Q: The target is a polymerase nucleotidyl transferase domain-containing protein, possibly just one domain of it.

Target sequence: MNKKNKPGHKQIIQRIVEKIKNNYNPEKIILFGSYAWGNPTKDSDIDLFIVKDTDEKPGDRQISVREILDEENALFALEPLIYTPEETEKRLKLGDGFIKKIFDKGVVVYG

Starting minibinder: MSKEEAIKAFEKELDKDVKELKRLKKENISAYYDLMKSVFRNIYSFARKYKIEKEILYKYLRKIN

Here is the predicted structure of the unmutated complex.
Amino acid sequence: MNKKNKPGHKQIIQRIVEKIKNNYNPEKIILFGSYAWGNPTKDSDIDLFIVKDTDEKPGDRQISVREILDEENALFALEPLIYTPEETEKRLKLGDGFIKKIFDKGVVVYG
Amino acid sequence: MSKEEAIKAFEKELDKDVKELKRLKKENISAYYDLMKSVFRNIYSFARKYKIEKEILYKYLRKIN
């Protein structure tokens, strides 16, 4: 019929990114995993890497983002990786293959 | 099983997961991330099933990281 009847995951990802951008004010958001370099299904996780300059402990970062995304978390398994700029730089300098792949092949959706 | 017994059982399993997450965080970030997602999903499913209050949910979330 039209794009209205298609899976809305691209629009849902855009909504998620806008909410995080506007309410958490991160430095960067990178989409990775199936939606960036794989063949996602409607059951696929939405994998986000967030760079946020913050003094929050890791658990509190997760709570902050969950408060912003409470409705979307109920519909999708949204468990972002949330690192500070210093934590991110440290992992990249150590040659972390997983973090490197996120930065090399991920899709920067903000920042 | 009562709600209280279910909570105790869940907390025992969560404690095991937290130990494994701490180990994987040092050894294998990819495996850490996969387990973290699974554990978060389990916390939400448990909280939804047993109508766990938001304050208690946050207590569990803070144990992960």

A: Every structure and binding effect here is computed, not measured.

Q: What do the binder changes I29L, K54R and Y58E do?

A: The mutant is about level by the score, so the starting design remains the incumbent. In helix 2, Leu29 keeps isoleucine's contacts with target Arg91 and Phe98 and adds Asp96 and Ile99. In helix 3, Arg54 preserves the salt bridge to target Glu67, but Glu58 replaces a hydrogen bond to that residue with a nearby like charge. Gains and losses may cancel.

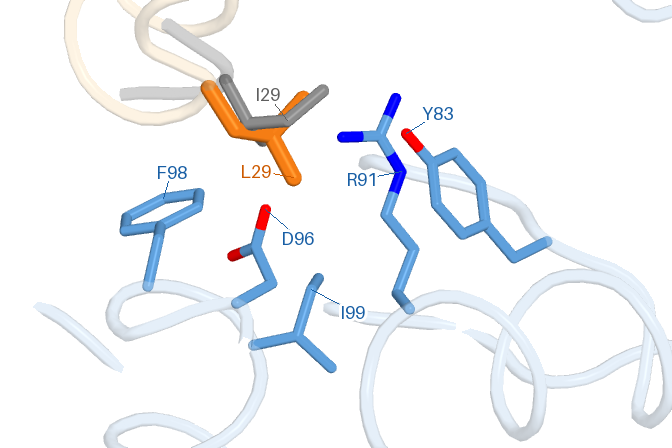
I29L near target Arg91, Asp96, Phe98 and Ile99, with the old side chain gray, the new one orange and target residues blue. In every panel, a dashed line is a polar contact in that particular model; the text follows the consensus of the predictions, so the two can differ.

Q: What about K25F, N28D and I29S?

A: This mutant is predicted to bind far more tightly and becomes the incumbent. In helix 1, Lys25 offered a backbone hydrogen bond to target Arg91, whereas Phe25 rests against target Pro58, Tyr83 and Glu87, where the rings plausibly suit an aromatic partner. Ser29 leaves target Arg91 and Phe98 to hydrogen-bond with Asp96 and touch Ile99. Loop residue Asp28 only grazes target Arg91, and binder Tyr32 now reaches target Leu81. No single change can be credited.

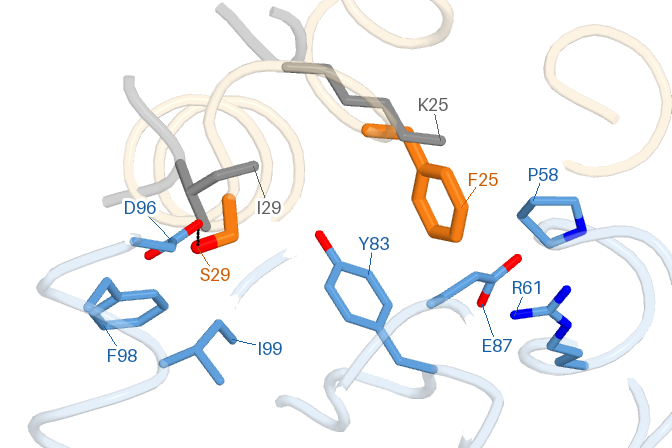
I29S and K25F near target Pro58, Tyr83, Glu87, Asp96 and Ile99.

Q: And D28M, Y32F and L61V?

A: The mutant is inferior by the score. Met28 gains contact with target Tyr83 and Arg91, and Val61 in helix 3 adds target Gly59 to Ile63. In helix 2, however, Phe32 only brushes target Leu81, and binder Tyr44 loses its hydrogen bond to target Arg66. Those losses may outweigh the additions.

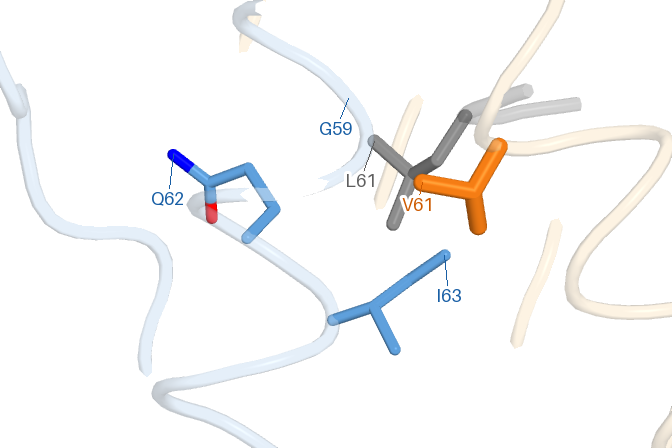
L61V beside target Gly59, Gln62 and Ile63.

Q: How do F25Y, Y33N and L61R fare?

A: Predicted binding is weaker. Tyr25 gains a hydrogen bond to target Glu87, and Arg61 a salt bridge to target Glu67. But Tyr33 in helix 2 lay among target Phe32, Asp47, Glu79, Leu81 and Phe98, hydrogen-bonding to Asp47 and the Glu79 backbone, and the smaller asparagine retains only Leu81 and Phe98. That may contribute, as may binder Tyr58 leaving target Ile63 and Glu67.

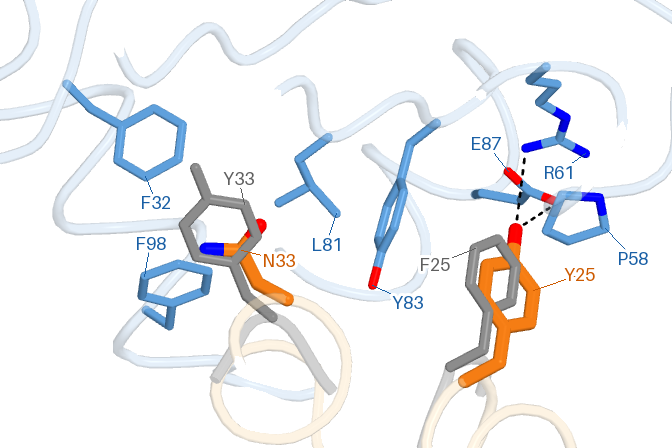
Y33N and F25Y near target Phe32, Pro58, Leu81, Tyr83, Glu87 and Phe98.

Q: What happens with E27Q, K37D and F40Q?

A: The mutant is far inferior by the score. Lys37 in helix 2 formed salt bridges with target Asp45 and Asp47, while Asp37 puts a negative charge near target Asp47 and Glu79. Gln40 trades phenylalanine's packing against target Gln62 and Arg66 for hydrogen bonds to Arg66 and the Pro80 backbone. Gln27 in helix 1 drops a faint contact with target Arg91, and the binder repositions. Repulsion and lost packing are both plausible costs.

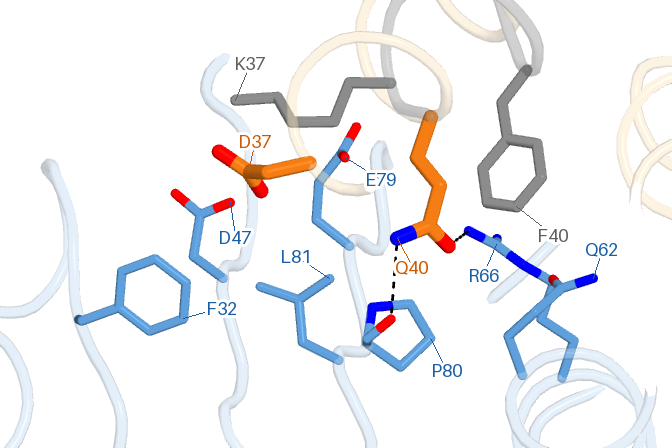
F40Q and K37D near target Asp47, Gln62, Arg66, Glu79 and Pro80.

Q: What do F25K and S29I give?

A: They give much weaker predicted binding. Lys25 scarcely reaches target Pro58, Ile29 exchanges target Asp96 and Ile99 for Phe98, and binder Tyr32 leaves target Leu81. This is the starting design with only Asp28 added, so the earlier gain appears to need Phe25, Ser29 or both.

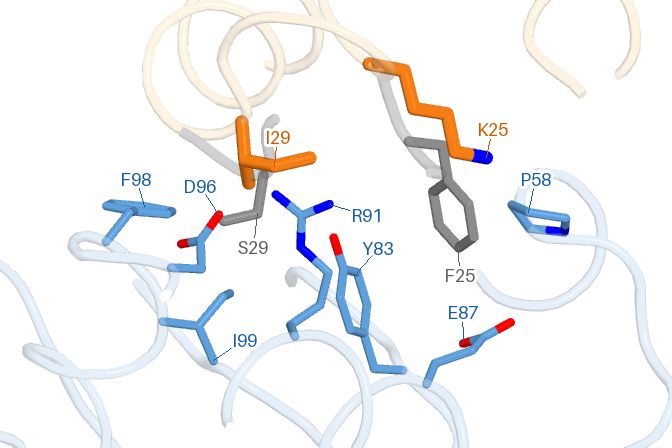
S29I and F25K near target Pro58, Tyr83, Asp96, Phe98 and Ile99.

Q: And L61M with N65D?

A: By the score, this mutant is far inferior. Met61 touches target Ile63 as leucine did. At the binder's tail, Asn65 hydrogen-bonded to target Asp60, but aspartate lacks the amide donor and brings a like charge. That mismatch may help explain why the binder moves, taking Ser29 away from target Asp96 and Ile99.

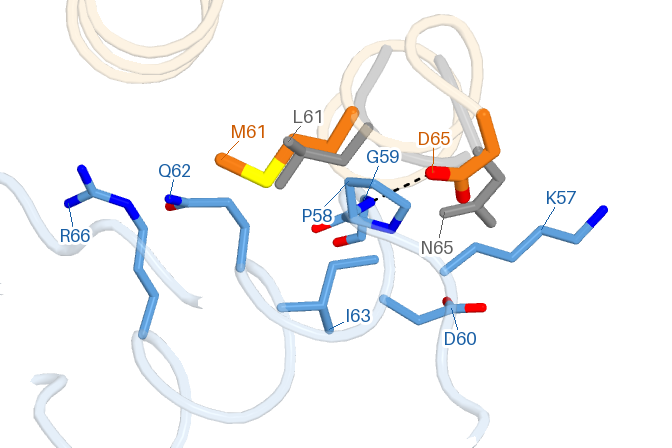
N65D and L61M near target Lys57, Gly59, Asp60 and Ile63.

Q: What about F25L, L57F and N65D?

A: The mutant is predicted to bind more weakly. Phe57 in helix 3 makes a new contact with target Arg66, but Leu25 loses target Pro58 and Glu87 and only skims Tyr83 and Arg91. Asp65 again sits near target Asp60, a plausible penalty.

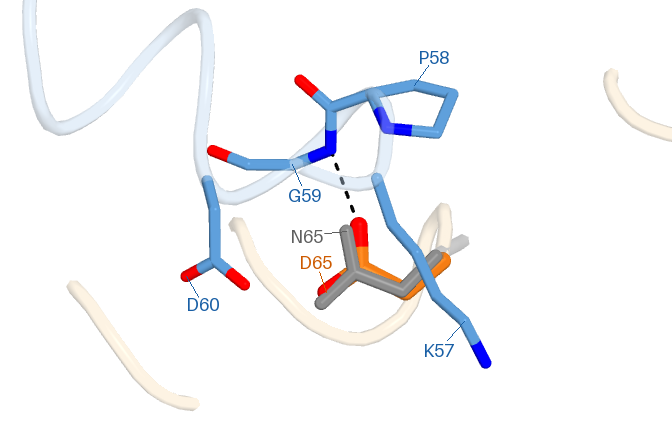
N65D beside target Lys57, Gly59 and Asp60.

Q: How do F10L, L61M and N65D compare?

A: They leave the mutant far inferior by the score. Position 10, in helix 1, has no lasting target contact with either side chain. Met61 stays on target Ile63, while Asp65 loses the hydrogen bonds to target Gly59 and Asp60, keeping only Lys57. The binder moves much as it did with L61M and N65D alone, suggesting that pair is responsible.

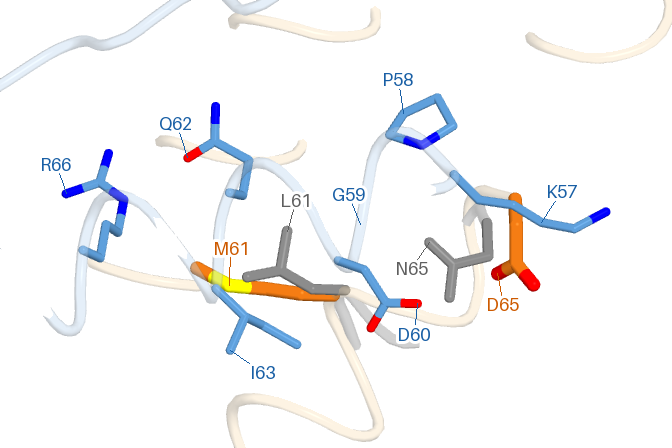
N65D and L61M near target Lys57, Gly59, Asp60, Gln62 and Ile63.

Q: What comes of K37E, R41V and L61Y?

A: Predicted binding is about unchanged, and the incumbent stays. Glu37 gives up lysine's salt bridges and faces like charges on target Asp45 and Glu79. Val41, in helix 2, swaps a faint contact with target Asp45 for one with Glu79. Tyr61 adds target Gly59, and binder Asp28 gains salt bridges to target Lys90 and Arg91, perhaps compensating. An acid at position 37 is therefore not always costly overall.

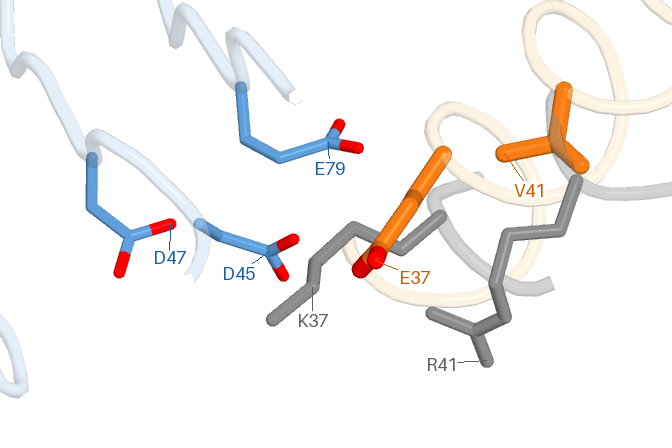
K37E and R41V near target Asp45, Asp47 and Glu79.

Q: And K26R with Y33F?

A: The score is about the same. Arg26 in helix 1 keeps the backbone hydrogen bond to target Arg91. Phe33 retains all of tyrosine's packing without its hydrogen bonds, which suggests the hydroxyl adds little.

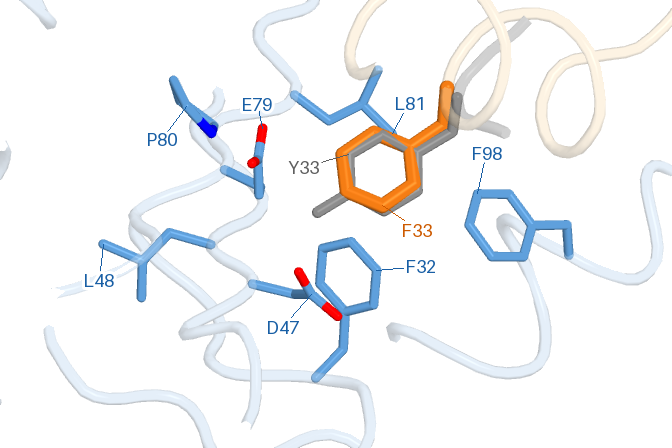
Y33F among target Phe32, Asp47, Glu79, Leu81 and Phe98.

Q: What do Y32F, Y33W and K37L do?

A: The mutant roughly ties with the incumbent by the score and is not adopted. The binder settles differently: its Phe32 leaves target Leu81, and the bulky Trp33 moves to target Tyr83, Glu87 and Arg91. Leu37 abandons lysine's acidic partners for target Leu81 and Phe98, seemingly taking over that hydrophobic patch.

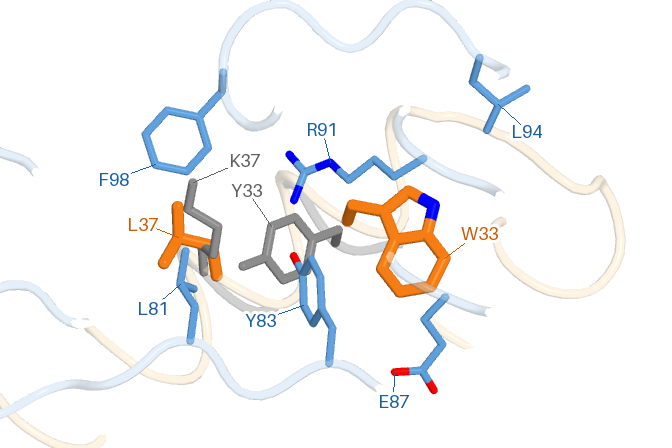
Y33W and K37L near target Leu81, Tyr83, Glu87, Arg91 and Phe98, with the old binder laid onto the new pose.

Q: What about D15E and M36L?

A: This mutant is superior by the score and takes over as the incumbent. In helix 2, Met36 had no stable contact in the previous incumbent, whereas branched Leu36 sits against target Gln62. Position 15, in helix 1, stays off the interface. The new packing is the visible explanation, although the changes are not tested separately.

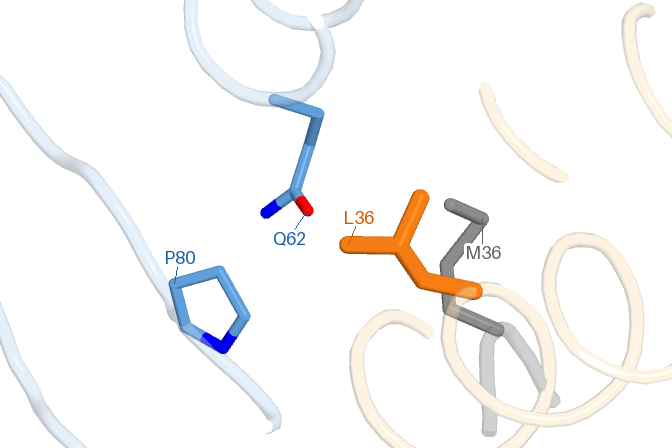
M36L beside target Gln62 and Pro80.

Q: How do E13Q and L61M fare?

A: The mutant is predicted to bind more weakly. Position 13, in helix 1, has no lasting target contact before or after. Leu61 only grazed target Gly59 and Ile63, while Met61 presses against both and Gln62. The binder shifts and its Phe25 loses target Pro58, Tyr83 and Glu87, so a local gain may cost contacts elsewhere.

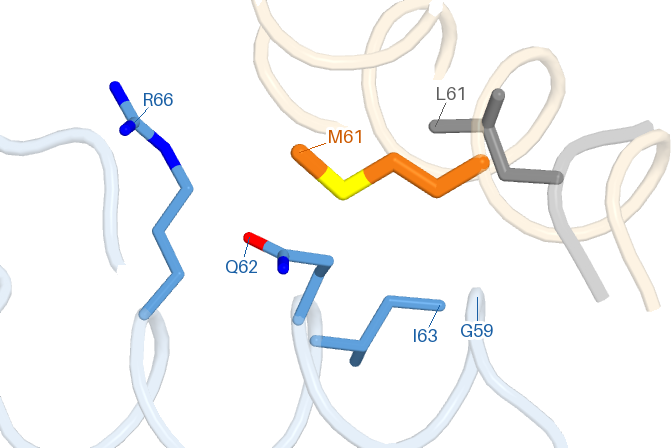
L61M near target Gly59, Gln62, Ile63 and Arg66.

Q: And L61H with R62H?

A: Predicted binding is far weaker. His61 makes the same contacts as Met61, and binder Phe25 is displaced again. In helix 3, His62 keeps target Ile63 but turns arginine's salt bridge with target Asp60 into a hydrogen bond. Histidine is mostly uncharged, which may deepen the loss.

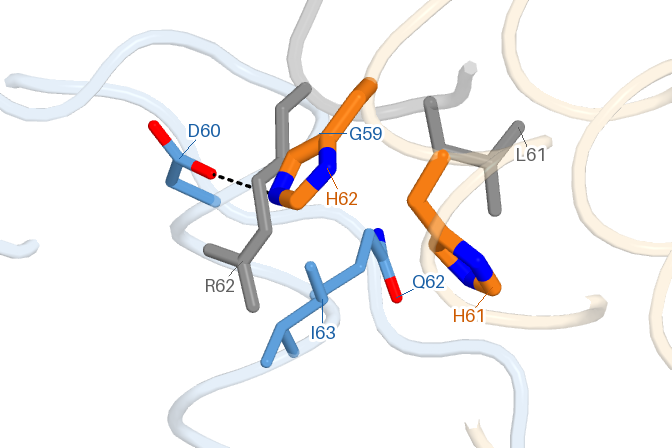
R62H and L61H near target Gly59, Asp60, Gln62 and Ile63.

Q: What happens with E27Q, Y33D and I64D?

A: The mutant is far inferior by the score. Asp33 keeps target Leu81 and hydrogen-bonds to Tyr83, but loses the ring's other partners. In the tail, Asp64 gives up isoleucine's contact with target Gly59 and just brushes Lys57. Position 27 stays clear of the target. Putting charges at hydrophobic contacts is a likely cost.

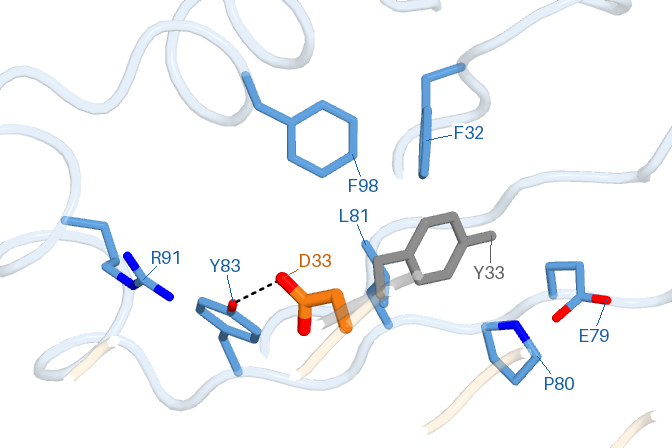
Y33D near target Phe32, Glu79, Leu81, Tyr83 and Phe98.

Q: What do E27K, F40L and L61E give?

A: The mutant is predicted to bind far more weakly, and no reliable arrangement of the complex emerges. The changes remove the binder's ring from target Gln62 and Arg66, put an acid where Leu61 grazed target Gly59 and Ile63, and reverse a charge off the interface. Without trustworthy new contacts, the cause stays open.

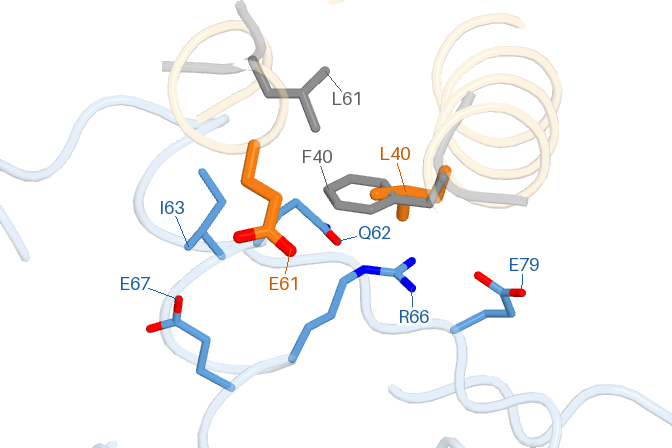
F40L and L61E near target Gln62, Ile63, Arg66 and Glu67, with the mutant laid onto the incumbent's pose.

Q: What about F25P, Y33V and Y44F?

A: The mutant is about even by the score, leaving the incumbent in place. Pro25 touches target Arg91 instead of Pro58, Tyr83 and Glu87. Val33 keeps only target Leu81 and Phe98, and Phe44 in helix 2 loses the hydrogen bond to target Asn73. Binder Ser29 gains target Phe98 and a backbone hydrogen bond to Asp96, but the contacts do not fully explain why so much loss is tolerated.

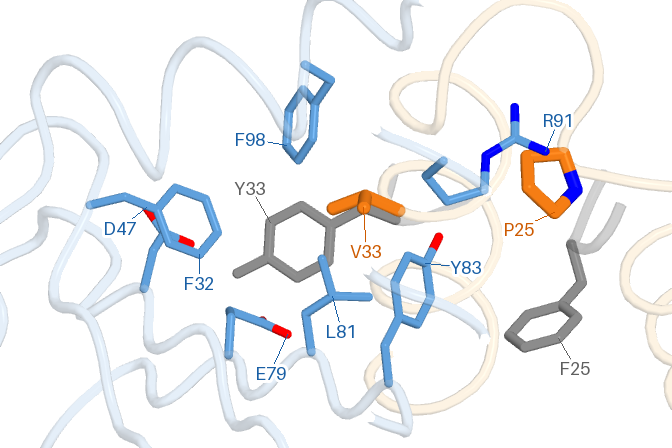
Y33V and F25P near target Leu81, Tyr83, Arg91 and Phe98.

Q: And S29T, F40K and E55D?

A: Predicted binding is weaker. Thr29 keeps the hydrogen bond to target Asp96 and adds Arg91, while Asp55 in helix 3 drops a faint contact with target Glu67. Lys40 trades aromatic packing for a hydrogen bond to target Gln62 and a salt bridge to Glu79, and binder Tyr44 loses its hydrogen bond to target Asn73. The polar gains may not repay the missing ring.

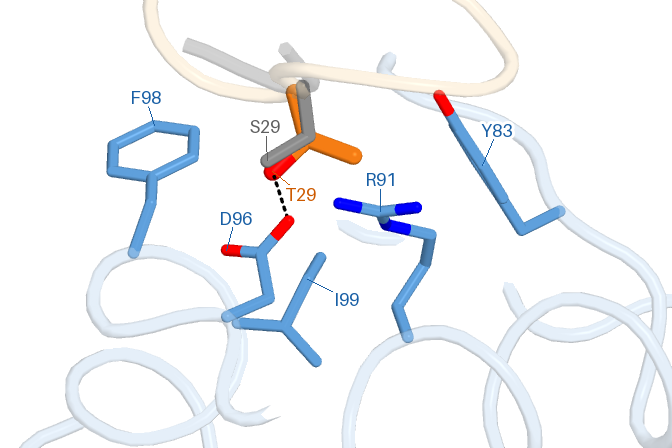
S29T near target Tyr83, Arg91, Asp96 and Ile99.

Q: Which design is best overall?

A: It is the incumbent carrying K25F, N28D, I29S, D15E and M36L. It is far superior to the start by the score, and its interface is confidently predicted.

Final sequence: MSKEEAIKAFEKELEKDVKELKRLFKEDSSAYYDLLKSVFRNIYSFARKYKIEKEILYKYLRKIN

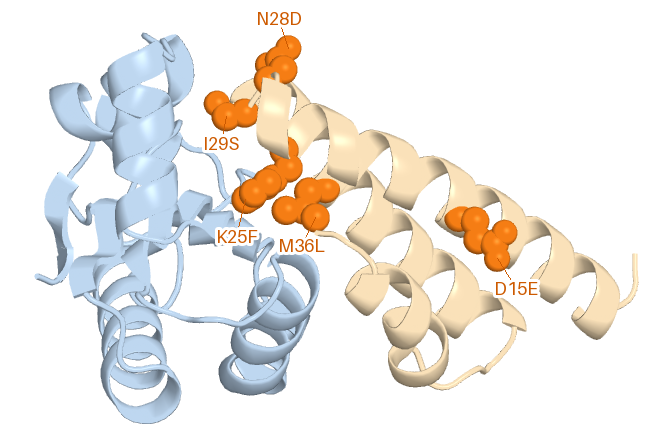
The final complex, with the target pale blue, the binder pale orange and side chains that differ from the start as orange spheres.

Q: What does this target want from a binder?

A: The predictions favor binder Phe25 against target Pro58, Tyr83 and Glu87, paired with a small polar Ser29 hydrogen-bonding to target Asp96, although proline at 25 is tolerated in one combination. Binder position 33 suits a hydrophobic side chain against target Leu81 and Phe98: tyrosine, phenylalanine and valine all appear in mutants that hold their ground, whereas asparagine and aspartate appear only in inferior ones. Binder Leu36 and Phe40 cover target Gln62, with the ring also reaching Arg66, and every mutant replacing Phe40 is inferior by the score.

Basic binder residues complement the target's acids: Lys37 and Arg41 at Asp45, Lys54 at Asp70, and Arg62 at Asp60, though the charges at 37 and 41 can be traded away. The predictions disfavor acids at binder positions 64 and 65, and methionine or histidine at 61, which accompany a displaced binder. Because every mutant combines changes, these preferences remain inferences.